Engineer: The target is a PTS sugar transporter subunit IIA from Lacticaseibacillus paracasei, and the binder is a 76-residue minibinder.

Target sequence: MIKSILFTHGKLSEGLISAVEVIGGTIPNLTTLSLTLEDNPDDVRLQLDQLINKASSTDQFLILNDIFGGTPSNQSLISAAKHPKSKIRVIAGVNLGMMLELLSSVEQFNDVDELADRCLEAGEKGIIDSSRKVRS

Starting binder: SKKKYLELIKEIDEYQKELFKKLLRYLQRKLKKAKKEGGKDSEEAKEVRKDIRKLYKSYGMDRKSLFKFFKVVLAL

Folding the sequences together gives this model.
Amino acid sequence: MIKSILFTHGKLSEGLISAVEVIGGTIPNLTTLSLTLEDNPDDVRLQLDQLINKASSTDQFLILNDIFGGTPSNQSLISAAKHPKSKIRVIAGVNLGMMLELLSSVEQFNDVDELADRCLEAGEKGIIDSSRKVRS
Amino acid sequence: SKKKYLELIKEIDEYQKELFKKLLRYLQRKLKKAKKEGGKDSEEAKEVRKDIRKLYKSYGMDRKSLFKFFKVVLAL
């Protein structure tokens, strides 16, 4: 089973999920983690490790973070490095395009590498300078 | 490989520093404007100093998590 973790700062995860629910519904097998300045990062990373450790040996993980180099992303990379027998993909720079691809695709794939590549492609493809497209 | 992890850590280090520098420069300009318009103890200047403290705390978390990642990679 591919399990998804949306691990971001503040209320960004809530906002992304809210937008997904307006457009297309609820993403199956998604867990959210949030970091604020009031959180102890060690406690939040422990929660992440527990999600991975609680899973079966055949479970795979897609972790989506808001910003490259942020604490959520660094903690996700730590967890991936500490679980080398688990298939874990970590992608920073999450946007609504990625989340909508996740909604539509998570149950269609058995390999998290394929799902992650699709989500990344969808997220990049939806970043468009629309004004430039209508200029000569 | 350990080499690829160390290269990734260098990229993270550079990105963290550039983002912090950009945001700090913005907030320092904002503080200078607030002090000019309302004085050192104005409510706007106090709020900007609070934002600067938040930025340092967030950056501190980023630096600490990167150092922890580095230690994990060295133990691989």

What does the site look like?

Analyst: The target offers loops carrying Leu37 and Ile67 through Gly70, beside helices bearing Pro41, Asp42, Arg45 and a stretch from Thr71 to Lys82. The binder's first helix lies mainly against target Phe68, while its second runs past Leu37, Thr71 and Ile78. All structures and binding effects here are computed, not measured.

Engineer: Take the binder mutations leucine 8 to glutamine, leucine 19 to asparagine and leucine 66 to valine.

Analyst: This mutant underperforms in silico. Leu8 rests against target Phe68 and Leu77, whereas glutamine only grazes Leu77. The other two positions make little contact either way. Lost hydrophobic packing is a plausible cause, though the mutations aren't separated.

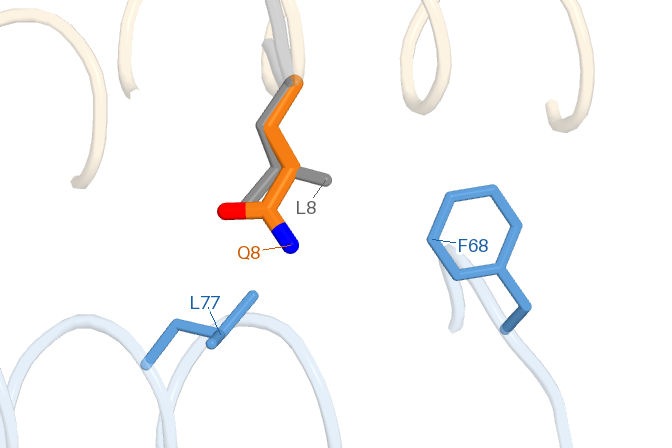
Leucine 8 to glutamine near target Phe68 and Leu77, with the old side chain gray, the new one orange and target residues blue. Dashes in these pictures mark polar contacts in a single prediction; only those that persist from model to model count as bonds in the text.

Engineer: What about leucine 19 to arginine, phenylalanine 69 to leucine and leucine 74 to lysine?

Analyst: Predicted binding is about unchanged, so the parent stays. Arg19 gains contact with target Ile67 and a hydrogen bond to the Phe68 backbone, without net benefit. Leu69 covers target Leu77 and Ile78 as phenylalanine does, and binder position 74 makes no lasting contact.

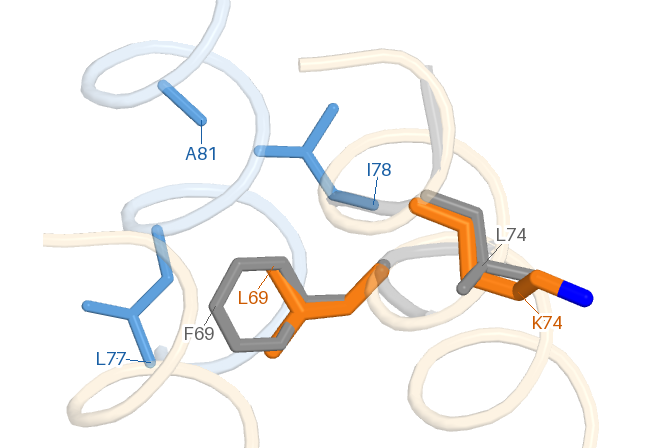
Phenylalanine 69 to leucine and leucine 74 to lysine, with target Leu77, Ile78 and Ala81.

Engineer: And serine 65 to glutamate?

Analyst: It is predicted to weaken binding. Serine, on the second helix, hydrogen-bonds to target Asn74. Glutamate loses that bond and brings negative charge near target Asp42, and binder Met61 loses its backbone bond to target Thr71. The spot seems to suit a small polar group.

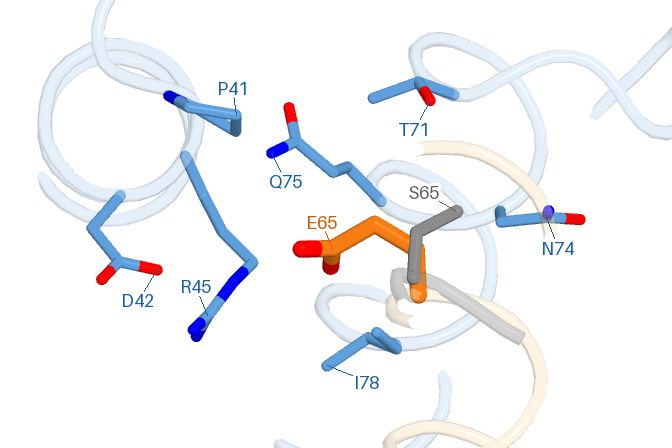
Serine 65 to glutamate among target Asp42, Thr71, Asn74 and Gln75.

Engineer: Aspartate 62 to glutamate?

Analyst: The model makes this mutant less likely to bind. Aspartate sits against target Gly70 and hydrogen-bonds to both the backbone and side chain of Thr71. Glutamate keeps the packing and the bond from its own backbone, but its side-chain bonds disappear. The charge is identical, so the extra length probably misplaces the carboxylate.

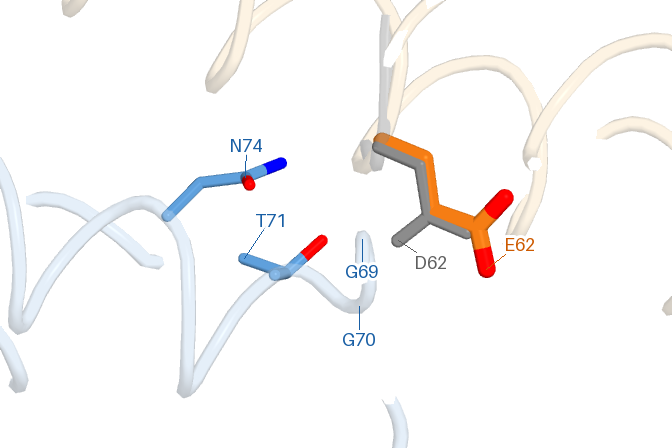
Aspartate 62 to glutamate beside target Gly70 and Thr71.

Engineer: How does tyrosine 15 to glutamine fare?

Analyst: It is predicted to be harmless, though no improvement. Glutamine gives up target Ile67 but retains Phe68, while binder Ile12 picks up target Gly69. The ring appears dispensable.

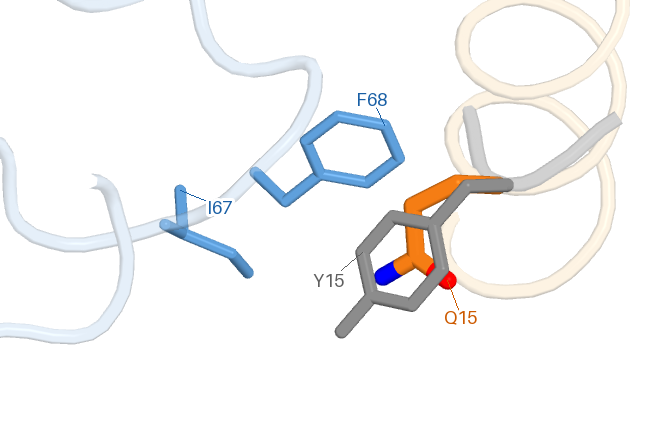
Tyrosine 15 to glutamine by target Ile67 and Phe68.

Engineer: Isoleucine 12 to alanine?

Analyst: This mutant outperforms in silico and becomes the parent. Alanine still touches target Phe68. Binder Gln16 shifts its hydrogen bond from the target's Gly69 backbone to that of Phe68, and binder Leu66 gains target Asn74, although binder Leu8 leaves target Leu77. Less bulk may let the first helix settle better against the loop.

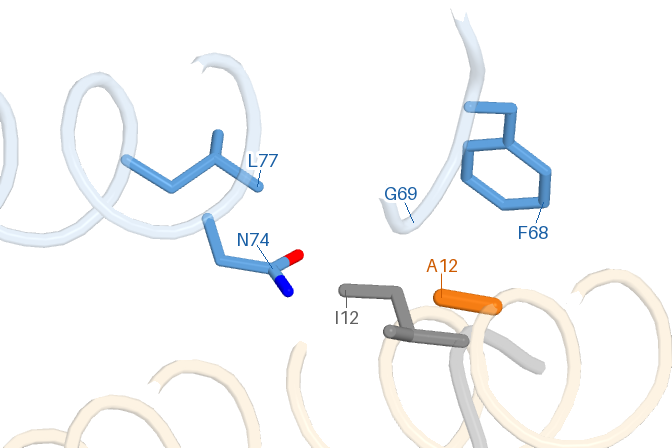
Isoleucine 12 to alanine near target Phe68 and Gly69.

Engineer: Next, tyrosine 26 to alanine, valine 48 to alanine and phenylalanine 69 to leucine.

Analyst: Together they are predicted to strengthen binding, and all three carry forward. The contacts don't explain why: positions 26 and 48 have no lasting hold on the target, and Leu69 meets the same target Leu77 and Ile78 as phenylalanine.

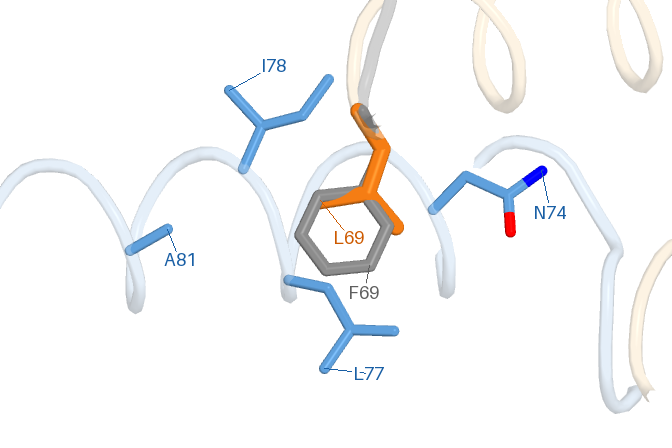
Phenylalanine 69 to leucine against target Leu77 and Ile78.

Engineer: Tyrosine 15 to lysine, leucine 19 to tyrosine and aspartate 62 to asparagine?

Analyst: The combination is predicted to be harmful. Lys15 loses target Ile67, Tyr19 gains it, and Asn62 preserves aspartate's contacts, including the bonds to target Thr71. The altered charges could matter, but the contacts identify no culprit.

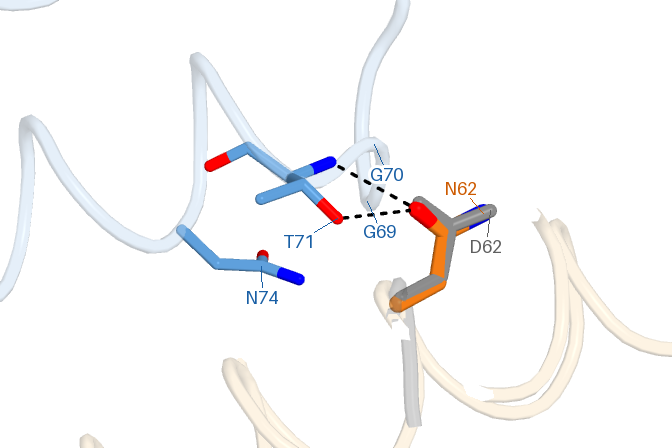
Aspartate 62 to asparagine near target Gly70, Thr71 and Asn74.

Engineer: Consider alanine 12 to phenylalanine, glutamine 16 to lysine and lysine 57 to arginine.

Analyst: This mutant is far less likely to bind, by the model, which cannot place it reliably. In the parent, Ala12 and Gln16 meet the target's loop at Phe68 and Gly69, and Lys57 holds target Leu37. A large ring might crowd the loop, but there are no trustworthy new contacts to check.

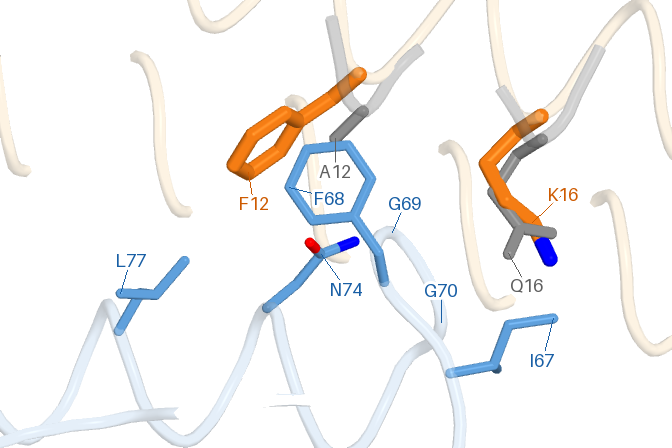
Glutamine 16 to lysine and alanine 12 to phenylalanine, with target Ile67, Phe68 and Gly69.

Engineer: Tyrosine 5 to phenylalanine, serine 65 to asparagine and lysine 68 to glutamine?

Analyst: It underperforms badly in silico. Position 5 is marginal either way. Asn65 bonds to target Gln75 instead of Asn74, and Gln68 keeps target Ile78 but forfeits the salt bridge to Asp42. Binder Met61 again loses its bond to target Thr71. These polar losses may add up.

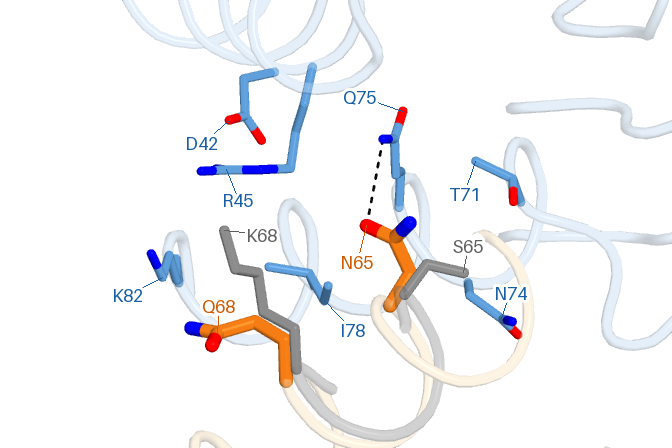
Serine 65 to asparagine and lysine 68 to glutamine near target Asp42, Asn74, Gln75 and Ile78.

Engineer: What happens with lysine 57 to methionine, serine 65 to lysine and leucine 66 to alanine?

Analyst: Predicted binding weakens sharply. Met57 lets go of target Leu37, and Ala66 hardly reaches target Asn74. Lys65 forms a salt bridge with target Asp42 and a bond to Gln75, but sits near the positive Arg45 and loses Asn74. The backbones of binder Met61 and Asp62 both lose bonds to target Thr71, suggesting the new contacts come with a displaced helix.

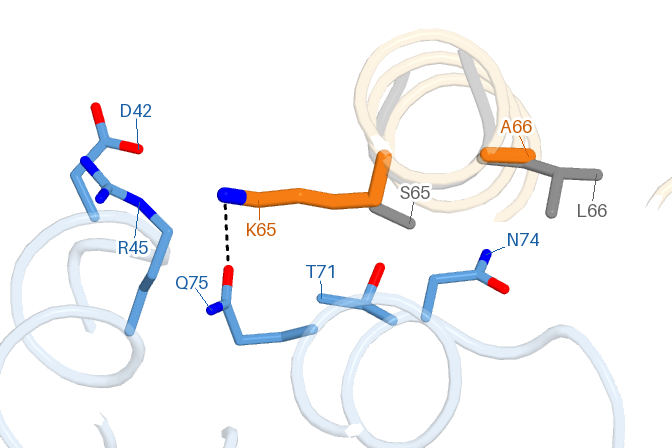
Serine 65 to lysine and leucine 66 to alanine near target Asp42, Arg45 and Asn74.

Engineer: Lysine 57 to arginine by itself?

Analyst: It performs about like the parent in silico and isn't kept. Arginine, another long hydrogen-bond donor, preserves the packing and backbone bond at target Leu37, while binder Leu8 regains target Leu77. That points to positions 12 or 16 in the earlier mutant containing Arg57.

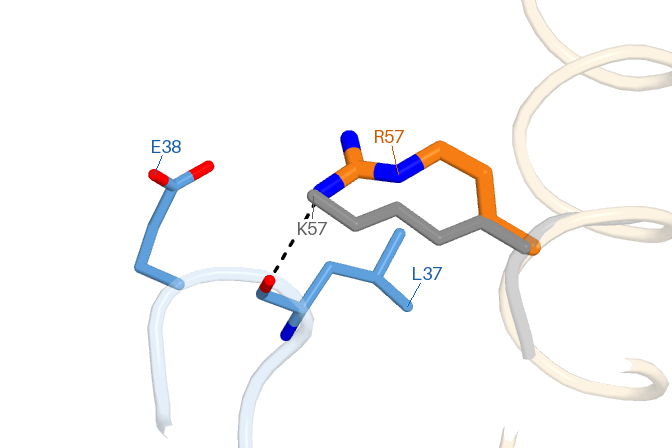
Lysine 57 to arginine beside target Leu37 and Glu38.

Engineer: Methionine 61 to glutamine, serine 65 to leucine and leucine 66 to serine?

Analyst: These are predicted to be very harmful. Methionine nestles against target Leu37 and Pro41, whereas glutamine only skims the area. Leu65 keeps just target Gln75, and Ser66 slips from Asn74. Binder Lys57 also loses target Leu37, and binder Asp62 a bond to target Thr71, so the second helix seems to loosen broadly.

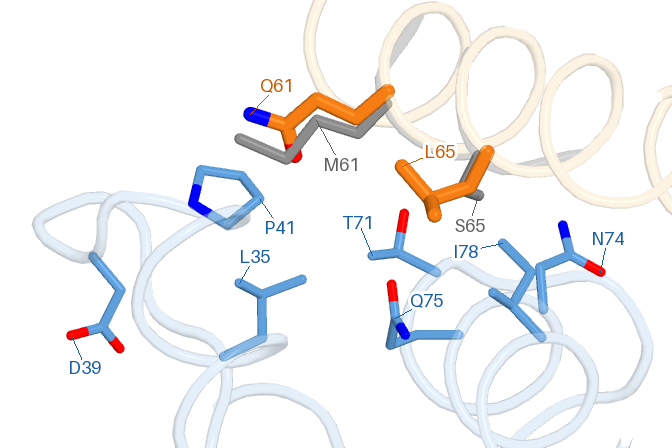
Methionine 61 to glutamine and serine 65 to leucine near target Pro41, Thr71 and Gln75.

Engineer: Tyrosine 15 to isoleucine?

Analyst: The predicted effect is neutral, and tyrosine stays. Like glutamine, isoleucine keeps target Phe68 and drops Ile67. Binder Tyr5 and Leu8 gain target Ala81 and Leu77 respectively, and binder Gln16 bonds to target Gly69 again. The first helix apparently tolerates some rearrangement.

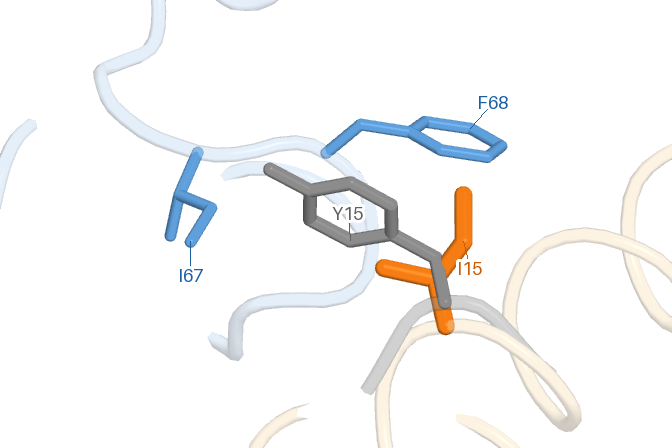
Tyrosine 15 to isoleucine by target Ile67 and Phe68.

Engineer: How about lysine 22 to arginine, leucine 27 to aspartate and lysine 50 to glutamate?

Analyst: This mutant is more likely to bind, by the model, and becomes the parent. None of these positions contacts the target consistently, before or after. Reduced positive charge or an effect on the binder's fold might contribute, but the interface offers no explanation.

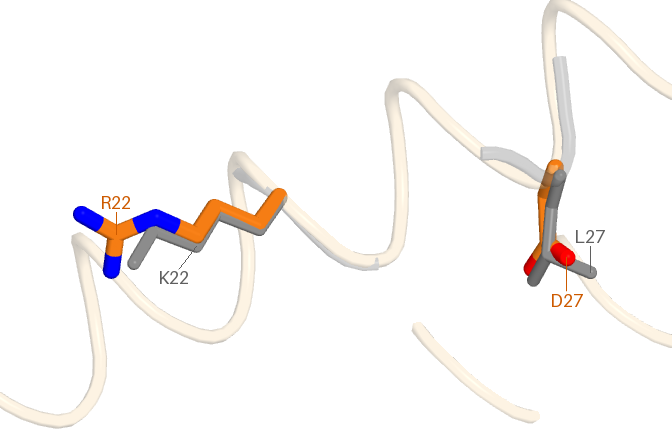
Lysine 22 to arginine and leucine 27 to aspartate, with no target residue near enough to draw.

Engineer: Glutamate 11 to tyrosine, glutamine 16 to aspartate and lysine 57 to isoleucine?

Analyst: Binding is predicted to weaken greatly, with no dependable arrangement of the complex. The parent's Glu11 leans on target Phe68, while its Gln16 and Lys57 bond to the target backbone at Phe68 and Leu37. Aspartate and isoleucine lack side-chain donors, which may matter, though blame can't be assigned.

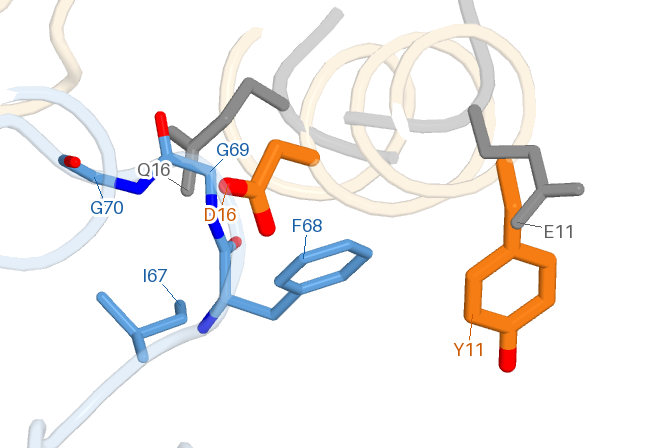
Glutamine 16 to aspartate and glutamate 11 to tyrosine around target Phe68 and Gly69.

Engineer: Glutamate 11 to glutamine, methionine 61 to leucine and valine 72 to asparagine?

Analyst: This one underperforms by a wide margin in silico. Gln11 retains target Phe68. Leu61 keeps target Pro41 and the Thr71 bond but loses Leu37, and Asn72 lacks valine's packing against target Lys82. Thinner nonpolar contact at both places may be responsible.

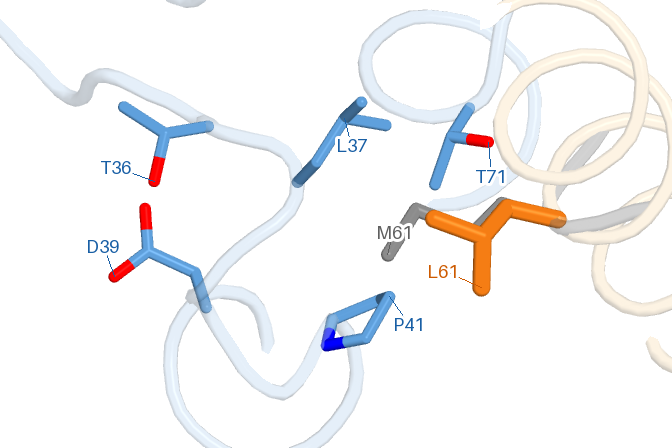
Methionine 61 to leucine near target Leu37, Pro41 and Thr71.

Engineer: Alanine 12 to serine, aspartate 62 to tryptophan and lysine 68 to arginine?

Analyst: The mutant is less likely to bind, by the model. Ser12 and Arg68 preserve their predecessors' contacts. Trp62 bonds to the target's Gly69 backbone but abandons Thr71 and Asn74, while binder Met61 and Ser65 lose their bonds to those two residues, respectively. Tryptophan's bulk is the likeliest cause, though it isn't isolated.

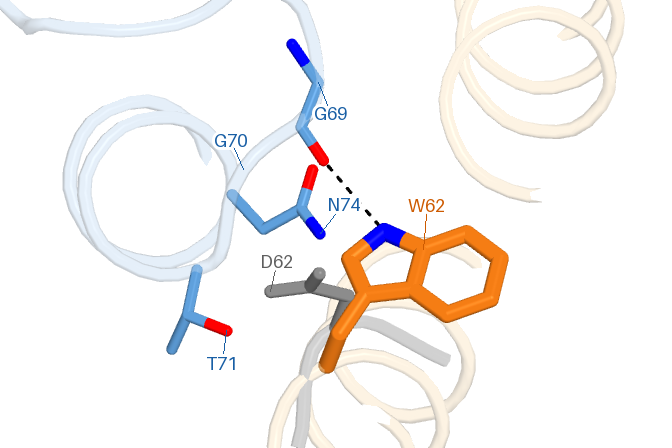
Aspartate 62 to tryptophan by target Gly69, Gly70 and Thr71.

Engineer: Which design comes out best overall?

Analyst: The one combining Ala12, Arg22, Ala26, Asp27, Ala48, Glu50 and Leu69. It far outperforms the start in silico, with a confidently modelled interface.

Final binder: SKKKYLELIKEADEYQKELFKRLLRADQRKLKKAKKEGGKDSEEAKEAREDIRKLYKSYGMDRKSLFKLFKVVLAL

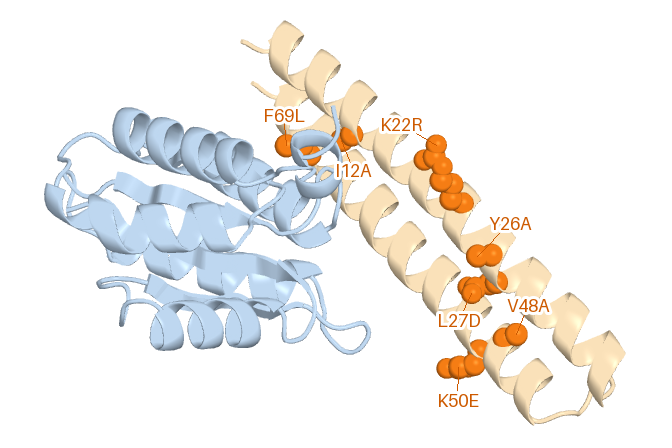
The final complex, with the target pale blue, the binder pale orange and side chains that differ from the start as orange spheres.

Engineer: So what does this target want?

Analyst: The predictions favor a short aspartate at binder position 62 and a small serine at 65, bonding to target Thr71 and Asn74. Around target Phe68, they favor alanine at binder position 12, with Leu8 and Gln16 retained, while position 15 is tolerant.

On evidence mostly from combined mutations, they also favor a long donor, lysine or arginine, at binder position 57 and methionine at 61, both against target Leu37. The same goes for a positive residue at 68 facing target Asp42, and nonpolar side chains at 66, 69 and 72 along the target's helix from Asn74 to Lys82. They argue against enlarging binder positions 12, 62 or 65, and against trading nonpolar packing for polar groups along the second helix.